Side-chain replacements in a minibinder against an ADF-H domain

The starting design was a helical minibinder of 71 residues, modelled against an ADF-H domain-containing protein from Chlorarachniophyceae. It sat mainly on one target helix, held by its own second helix with some help from the first.

Target sequence: MASGIKVDKGAFKTYDEDMKKKHNYKFLLFQLNKKMDKVVIVDQEKGDKKLNPSYDDFIKALCVEGQPRWGVLDYEAKKKDGSILNKLVMFSWCQDTAALRKKMLHGSTNNTVKSKLGIETCFHASSPADIEETVVMEKYGLETKTN

Starting binder: NEEEERREREEFLREAKELGRNVKGFLNRGEYELAIELVIFKYERAETKRLREMYLRSLRAVIVAYLAAQQ

Predicted structure:
């Protein structure tokens, strides 16, 4: 644990129970709280599956100017062989121009968040172009839509 | 007393190991300013004189490394 910062217990419970097990969210967003001493969920309503958010909706919600964030996306796509991929994918958003303290704490907390959430894959981005859907598709050899 | 001194020594060793690992990570990626910021962040939160002294020494070492890398 690089910075001593941990994922808030309530945030983890929401992820584990409501997203991972119940599939109530297309995505969840995390960031450091105002005191910068723990990782909390933010803008929780934006990822509600009932809103049917698009990949672009997720990127717009994740890529907030000057605020490092982590995103977890319940990614669904059709593989080239016709089978369906369903995978929780993590994203780490941190602009090079973000405040130095925010960049330091985000960078030293990445592995803590990934490990706590138990997610295999994490894409890193300093601009939205780094995580265009085509980048994700190339990683998995996928189409962006399921049949 | 002996128990309090032992607890401070154990905390100091634990913090020194964790700081070393984190600073090394930043330095290996050439992220000297982030390493400096981490040490300052830890210094601001240090509760003992021993920890504050360690963080000041670490800050000097990182700055020396940064200046050396400028060449």
């Amino acid at each position: 644990m690089a910075s001593g910062i941990k994922v808030d217990k309530g945030a983890f419970k929401t992820y584990d129970e409501d997203m991972k097990k119940k599939h109530n969210y297309k995505f969840l967003l995390f960031q450091l709280n105002k005191k910068m001493d723990k990782v909390v969920i933010v803008d929780q309503e934006k990822g509600d599956k009932k809103l049917n958010p698009s990949y672009d909706d997720f990127i717009k919600a994740l890529c907030v100017e000057g605020q490092p964030r982590w995103g977890v996306l319940d990614y669904e796509a059709k593989k080239k062989d016709g089978s369906i991929l369903n995978k929780l994918v993590m994203f780490s958003w941190c602009q090079d121009t973000a405040a130095l303290r925010k960049k330091m704490l985000h960078g030293s907390t990445n592995n803590t968040v990934k490990s706590k959430l138990g997610i295999e894959t994490c894409f890193h981005a300093s601009s939205p172009a780094d995580i265009e859907e085509t980048v994700v598709m190339e990683k998995y050899g996928l189409e962006t839509k399921t049949n | 007393n002996e128990e309090e001194e032992r607890r401070e020594r154990e905390e100091f060793l634990r913090e020194a190991k964790e700081l070393g690992r984190n600073v090394k990570g930043f330095l290996n990626r050439g992220e000297y300013e982030l390493a400096i910021e981490l040490v300052i962040f830890k210094y601001e939160r240090a509760e003992t004189k021993r920890l504050r002294e360690m963080y000041l020494r670490s800050l000097r070492a990182v700055i020396v490394a940064y200046l050396a890398a400028q060449q």

The binder's Phe26, Leu34, Glu37, Leu38 and Phe41 all converged on target Met104, and between them also covered target Leu100, Arg101, Lys103, Leu105 and Ser108. Target Arg101 formed a salt bridge with binder Glu37 but also lay near the like charge of binder Arg45.

All structures and binding effects here are model predictions, and experiments might disagree. Every replacement was made in the binder, starting from the best design up to that point, called the parent sequence.

1. Against the target, leucine 34 to phenylalanine made for an essentially unchanged binder in the prediction. The ring met the same target residues as leucine had, Leu100, Lys103 and Met104, so the extra bulk apparently bought little. Binder Lys42 and Arg45 gained hydrogen bonds to the target backbone, while binder Phe41 lost touch with Met104. The parent sequence stayed.

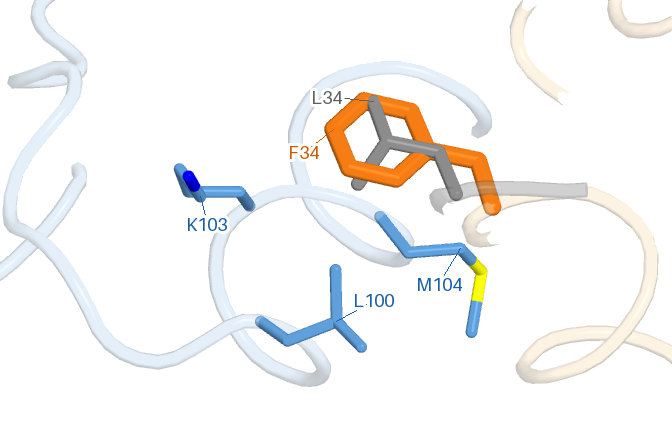
Leucine 34 to phenylalanine beside target Leu100, Lys103 and Met104, with the old side chain gray, the new one orange and the target's residues blue. Dashes in these pictures mark polar contacts in a single prediction; only those that persist from model to model count as bonds in the text.

2. Carrying phenylalanine 41 to tyrosine, the design was predicted to bind more strongly than the parent sequence. This second-helix ring kept its contacts with target Arg101, Met104 and Leu105 and now also reached target Ser3. Binder Lys42 gained packing and a backbone hydrogen bond at target Ala2. The added hydroxyl plausibly suited the polar edge of a hydrophobic patch. Tyr41 was carried forward.

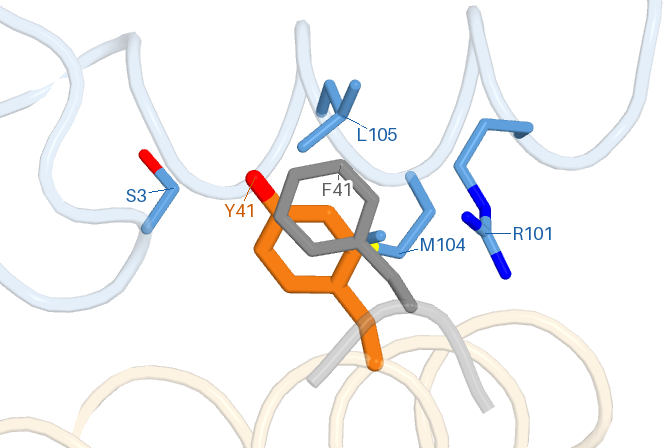
Phenylalanine 41 to tyrosine, with target Ser3, Arg101, Met104 and Leu105.

3. Arginine 9 to glutamate and glutamate 37 to alanine were modelled together, and appeared to impair binding severely. No reliable complex emerged. Alanine could not keep the salt bridge to target Arg101, while the other replacement reversed a first-helix charge with no consistent target contact. Either might have been responsible, and the pair was dropped.

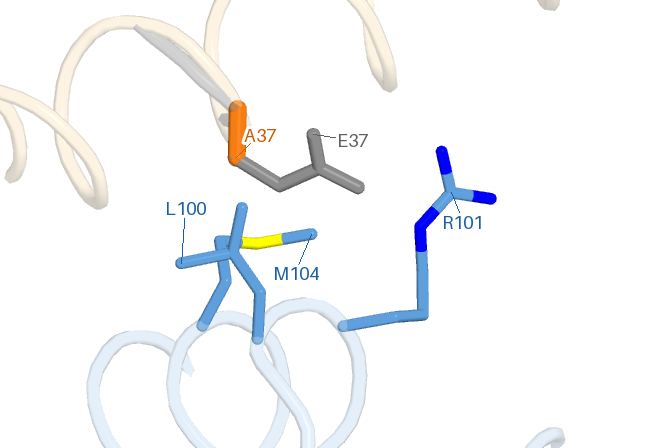
Glutamate 37 to alanine overlaid on the parent pose, with target Leu100, Arg101 and Met104.

4. Glutamate 18 to phenylalanine, arginine 21 to lysine, phenylalanine 26 to lysine and leucine 38 to proline together were a large predicted loss for binding. The binder had no settled position, and the set was discarded. Lysine put a charge where a ring had lain against target Gly107 and Ser108. Proline, a poor helix former, displaced a contact with target Met104. Both were plausible causes.

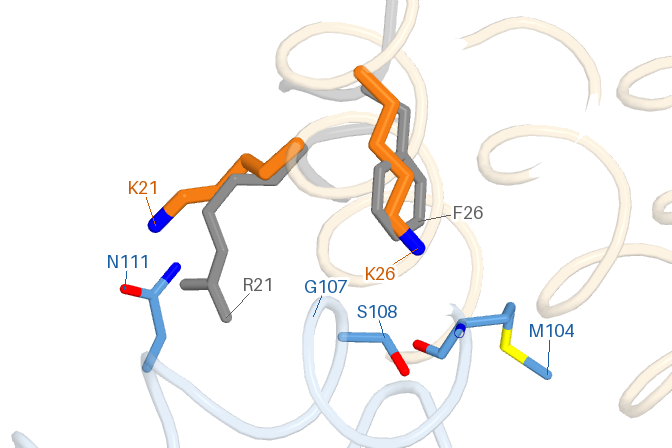
Phenylalanine 26 to lysine and arginine 21 to lysine overlaid on the parent pose, with target Met104, Gly107, Ser108 and Asn111.

5. The computed outcome of glutamate 15 to phenylalanine with leucine 34 to methionine was a loss of binding to the target. The docking became uncertain. Binder Glu15 had only grazed target Ala2, whereas Leu34 had rested on target Lys103 and Met104. An exposed ring or a more flexible side chain might have cost something, but the two were not separated. Neither was kept.

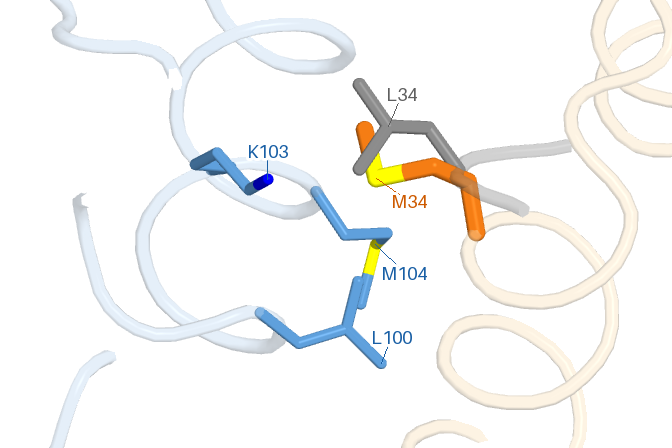
Leucine 34 to methionine, with target Leu100, Lys103 and Met104.

6. I'd call arginine 21 to asparagine, leucine 34 to glutamate, glutamate 37 to aspartate and lysine 42 to glycine, taken together, a heavy loser for predicted binding. The model could not place this design, and it was rejected. Possible costs included a charge beside target Met104, a shorter reach toward target Arg101, and a helix-loosening glycine where lysine had bonded to target Ala2.

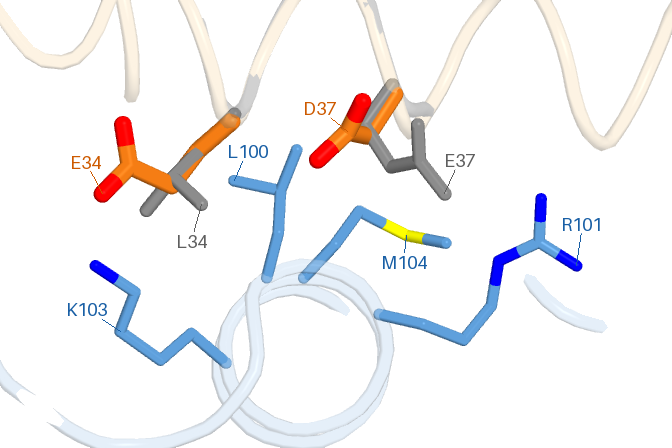
Glutamate 37 to aspartate and leucine 34 to glutamate overlaid on the parent pose, with target Leu100, Arg101, Lys103 and Met104.

7. Against the target, glutamate 18 to methionine, phenylalanine 26 to tryptophan, leucine 34 to phenylalanine and arginine 45 to glutamate made for a much worse modelled binder. No dependable arrangement remained, so the parent sequence stood. Phe34 alone had been tolerated earlier, but tryptophan may have crowded the target helix at Gly107 and Ser108. Any benefit from removing the like charge near target Arg101 was hidden.

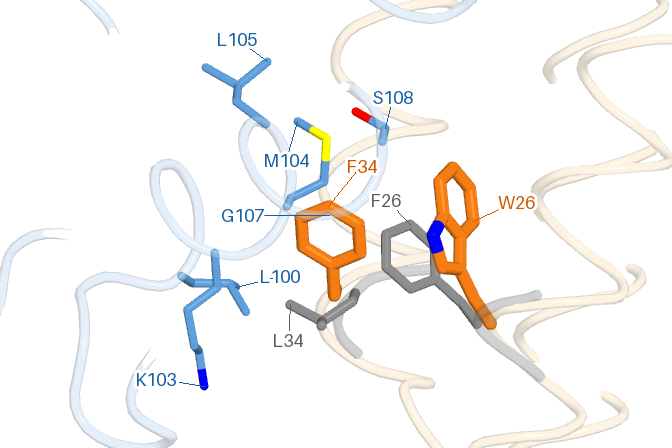
Phenylalanine 26 to tryptophan and leucine 34 to phenylalanine overlaid on the parent pose, with target Leu100, Lys103, Met104, Gly107 and Ser108.

8. Carrying arginine 21 to phenylalanine, leucine 34 to valine, valine 39 to alanine and valine 64 to alanine, the design was expected to bind far more weakly than the parent sequence. It docked unconvincingly and was set aside. Of these positions, only 34 had consistently touched the target. Trimming two valines in the second and third helices may have weakened the binder's own packing.

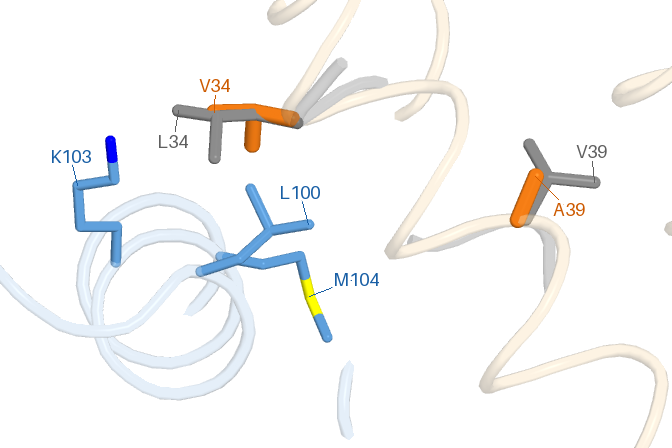
Leucine 34 to valine and valine 39 to alanine overlaid on the parent pose, with target Leu100, Lys103 and Met104.

9. Leucine 38 to tyrosine was modelled next, and appeared to leave binding about unaffected. The ring kept target Met104 and extended to target Ser108. However, binder Glu44 lost a salt bridge with target Arg101, and binder Lys42 left target Ala2 to hydrogen bond with the backbone of Ser3. Gains and losses may have cancelled, and the parent sequence was retained.

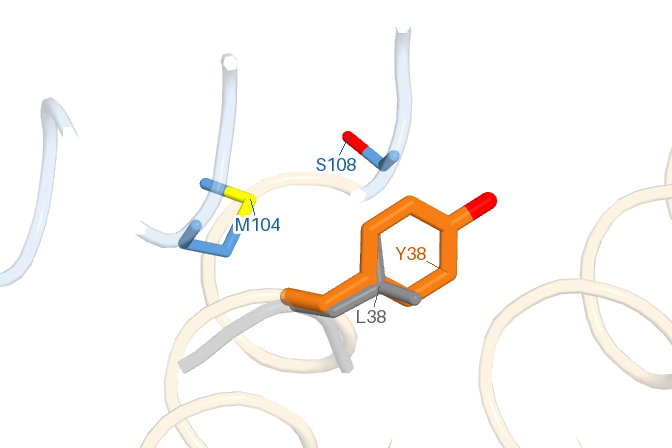
Leucine 38 to tyrosine, with target Met104 and Ser108.

10. Arginine 14 to glutamine, glutamate 15 to alanine, glutamate 18 to aspartate and phenylalanine 26 to alanine were jointly a major loss for computed binding. These first-helix replacements left no trustworthy complex and were dropped. Alanine could hardly cover target Gly107 and Ser108 as the ring had, though shortening binder Glu18, which had met target Met1 and Ala2, might also have mattered.

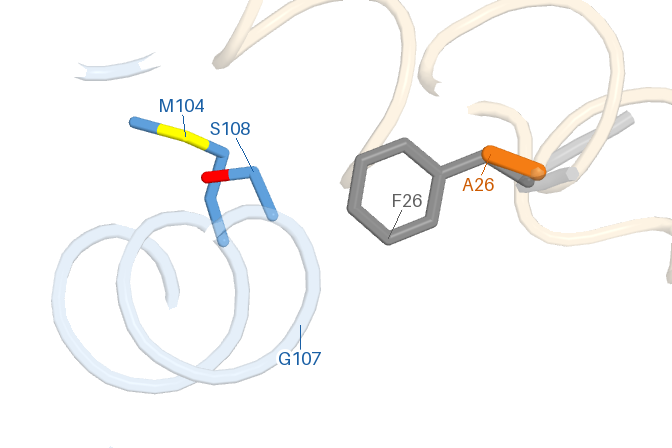
Phenylalanine 26 to alanine overlaid on the parent pose, with target Met104, Gly107 and Ser108.

11. The predicted outcome of glutamate 33 to aspartate, leucine 34 to valine, glutamate 37 to alanine and arginine 50 to glutamine was a gain in binding to the target. Binder Asp33, Val34 and Ala37 all lay against target Leu100, and binder Leu38 reached target Ser108, while Gln50 stayed out of the interface. Shorter side chains perhaps let the helices sit closer. The gain came despite losing the salt bridges from binder Glu37 and Glu44 to target Arg101, and despite binder Glu31 approaching the like charge of target Asp96. Thus Ala37 and Val34, present in designs 3 and 8 respectively, were not harmful in every setting. All four were carried forward, with credit unassigned.

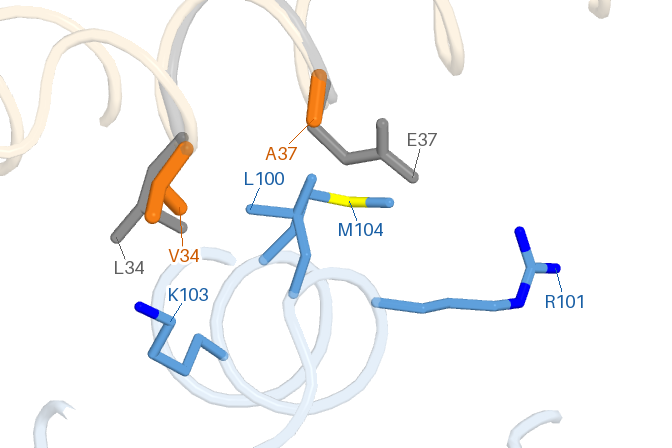
Leucine 34 to valine and glutamate 37 to alanine, with target Leu100, Arg101, Lys103 and Met104.

12. I'd call glycine 25 to phenylalanine with leucine 38 to tyrosine a big winner for predicted binding. Where glycine had offered no side chain, the first helix now laid a ring on His124 in a target strand, widening the interface. Tyr38 met target Met104 and Ser108, as leucine had. Binder Phe26 gained Ser108, and binder Ala37 lost Met104. Since Tyr38 alone had been neutral in design 9, Phe25 seemed the likelier contributor, although the background had changed. Both entered the parent sequence.

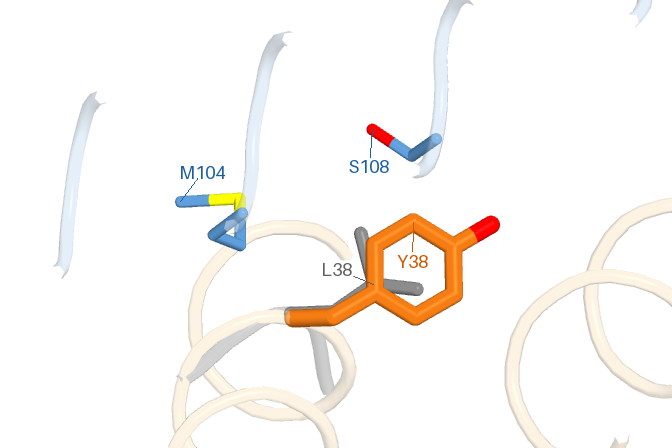
Leucine 38 to tyrosine, with target Met104 and Ser108.

13. Against the target, asparagine 1 to serine made for much the same binder in the model. Neither small polar residue engaged the target from this terminal position, and the replacement was not kept.

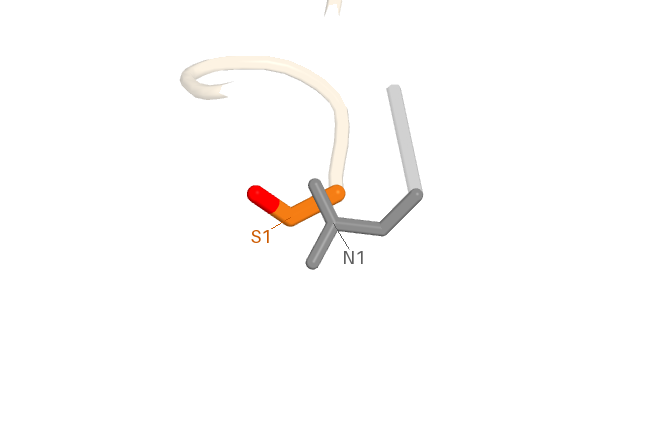
Asparagine 1 to serine, with no target residue close enough to draw.

14. Carrying phenylalanine 26 to asparagine and alanine 37 to phenylalanine, the design was predicted to bind much more weakly than the parent sequence. Its placement was uncertain, and it was discarded. A small polar group replaced the ring covering target Met104, Gly107 and Ser108, while a bulky ring arrived beside target Leu100. Lost packing, crowding or both could have been the cause.

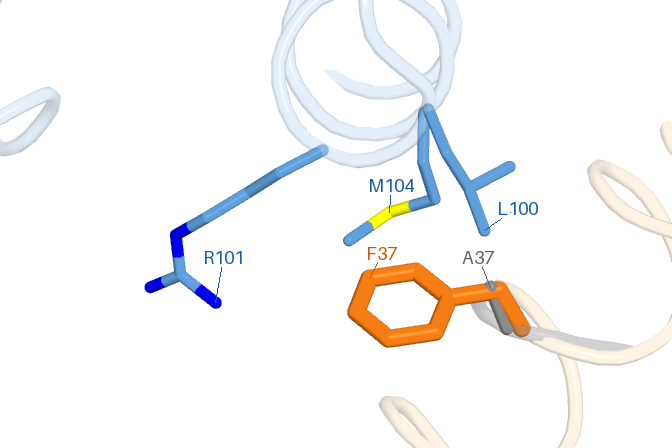
Alanine 37 to phenylalanine, with target Leu100, Arg101 and Met104.

15. Arginine 9 to glutamate and tyrosine 66 to lysine were modelled as a pair, and appeared to impair binding greatly. No credible complex formed, and both were dropped. Neither position had a lasting target contact, so the interface offered no explanation. Glu9 had also been in design 3, making it a suspect, perhaps through the binder's own fold.

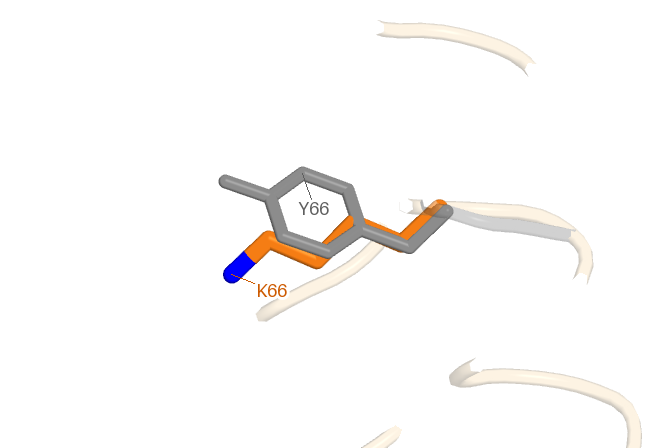
Tyrosine 66 to lysine overlaid on the parent pose, with no target residue close enough to draw.

16. Asparagine 1 to serine with arginine 21 to glycine was roughly binding-neutral in the prediction. Ser1 again lay clear of the target. Glycine gave up the arginine's contact with target Asn111, suggesting that this peripheral contact contributed little. The parent sequence stayed.

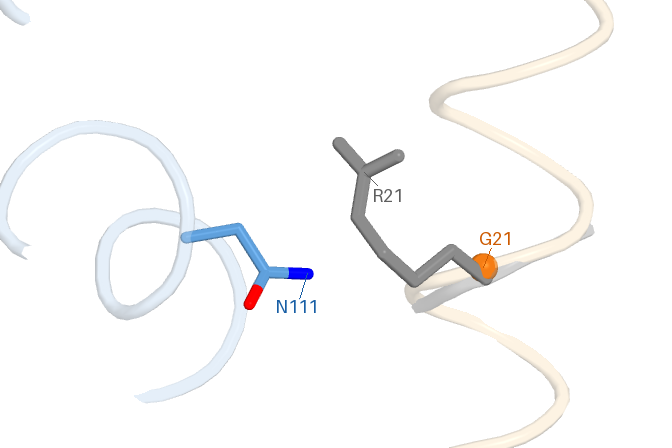
Arginine 21 to glycine, with target Asn111.

17. The modelled outcome of tyrosine 38 to methionine with tyrosine 41 to leucine was a large loss of binding to the target. The binder no longer docked reliably, and the pair was rejected. Both rings had flanked target Met104, with Tyr38 also on target Ser108 and Tyr41 on target Leu105. Position 38 had earlier tolerated an aliphatic residue, so I suspected the loss of the ring at 41, though it was not tested alone.

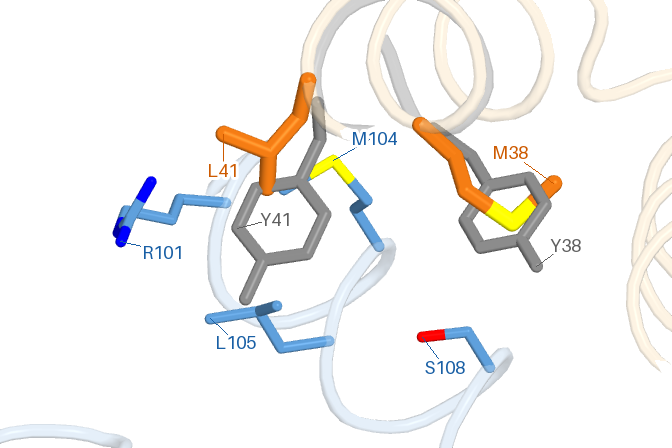
Tyrosine 41 to leucine and tyrosine 38 to methionine, with target Arg101, Met104, Leu105 and Ser108.

Design 12 was the best overall, with a confidently modelled interface and far better predicted binding than the start. It differed by Phe25, Asp33, Val34, Ala37, Tyr38, Tyr41 and Gln50.

Final binder: NEEEERREREEFLREAKELGRNVKFFLNRGEYDVAIAYVIYKYERAETKQLREMYLRSLRAVIVAYLAAQQ

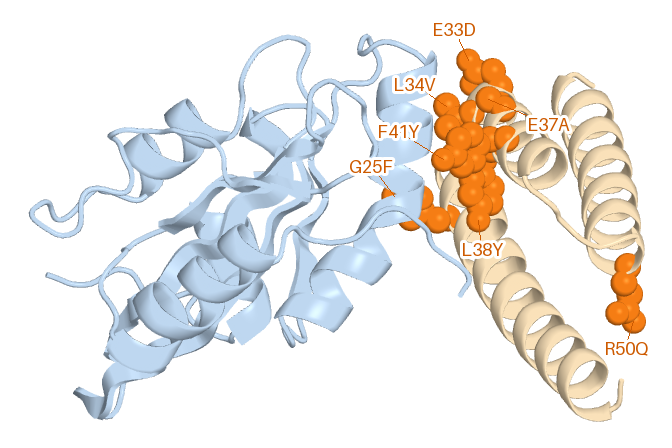
The whole final complex, with the target pale blue, the binder pale orange and the side chains that differ from the start as orange spheres.

The predictions favored a largely hydrophobic face around target Met104, built from binder positions 26, 34, 38 and 41. They favored tyrosine at 41 against target Leu105, and accepted leucine or tyrosine at 38. Phenylalanine at 26 covered target Gly107 and Ser108, and every design replacing it fared badly, though always with other replacements. The best design also had a ring at 25 reaching target His124, and compact side chains at 34 and 37 against target Leu100. A salt bridge to target Arg101 appeared dispensable.

On the evidence of combined replacements, the predictions argued against stripping the interface rings, putting charge at 26 or 34, adding bulk at 37, or placing proline in the second helix. They also urged caution at positions 9, 39, 64 and 66, which may support the binder's fold.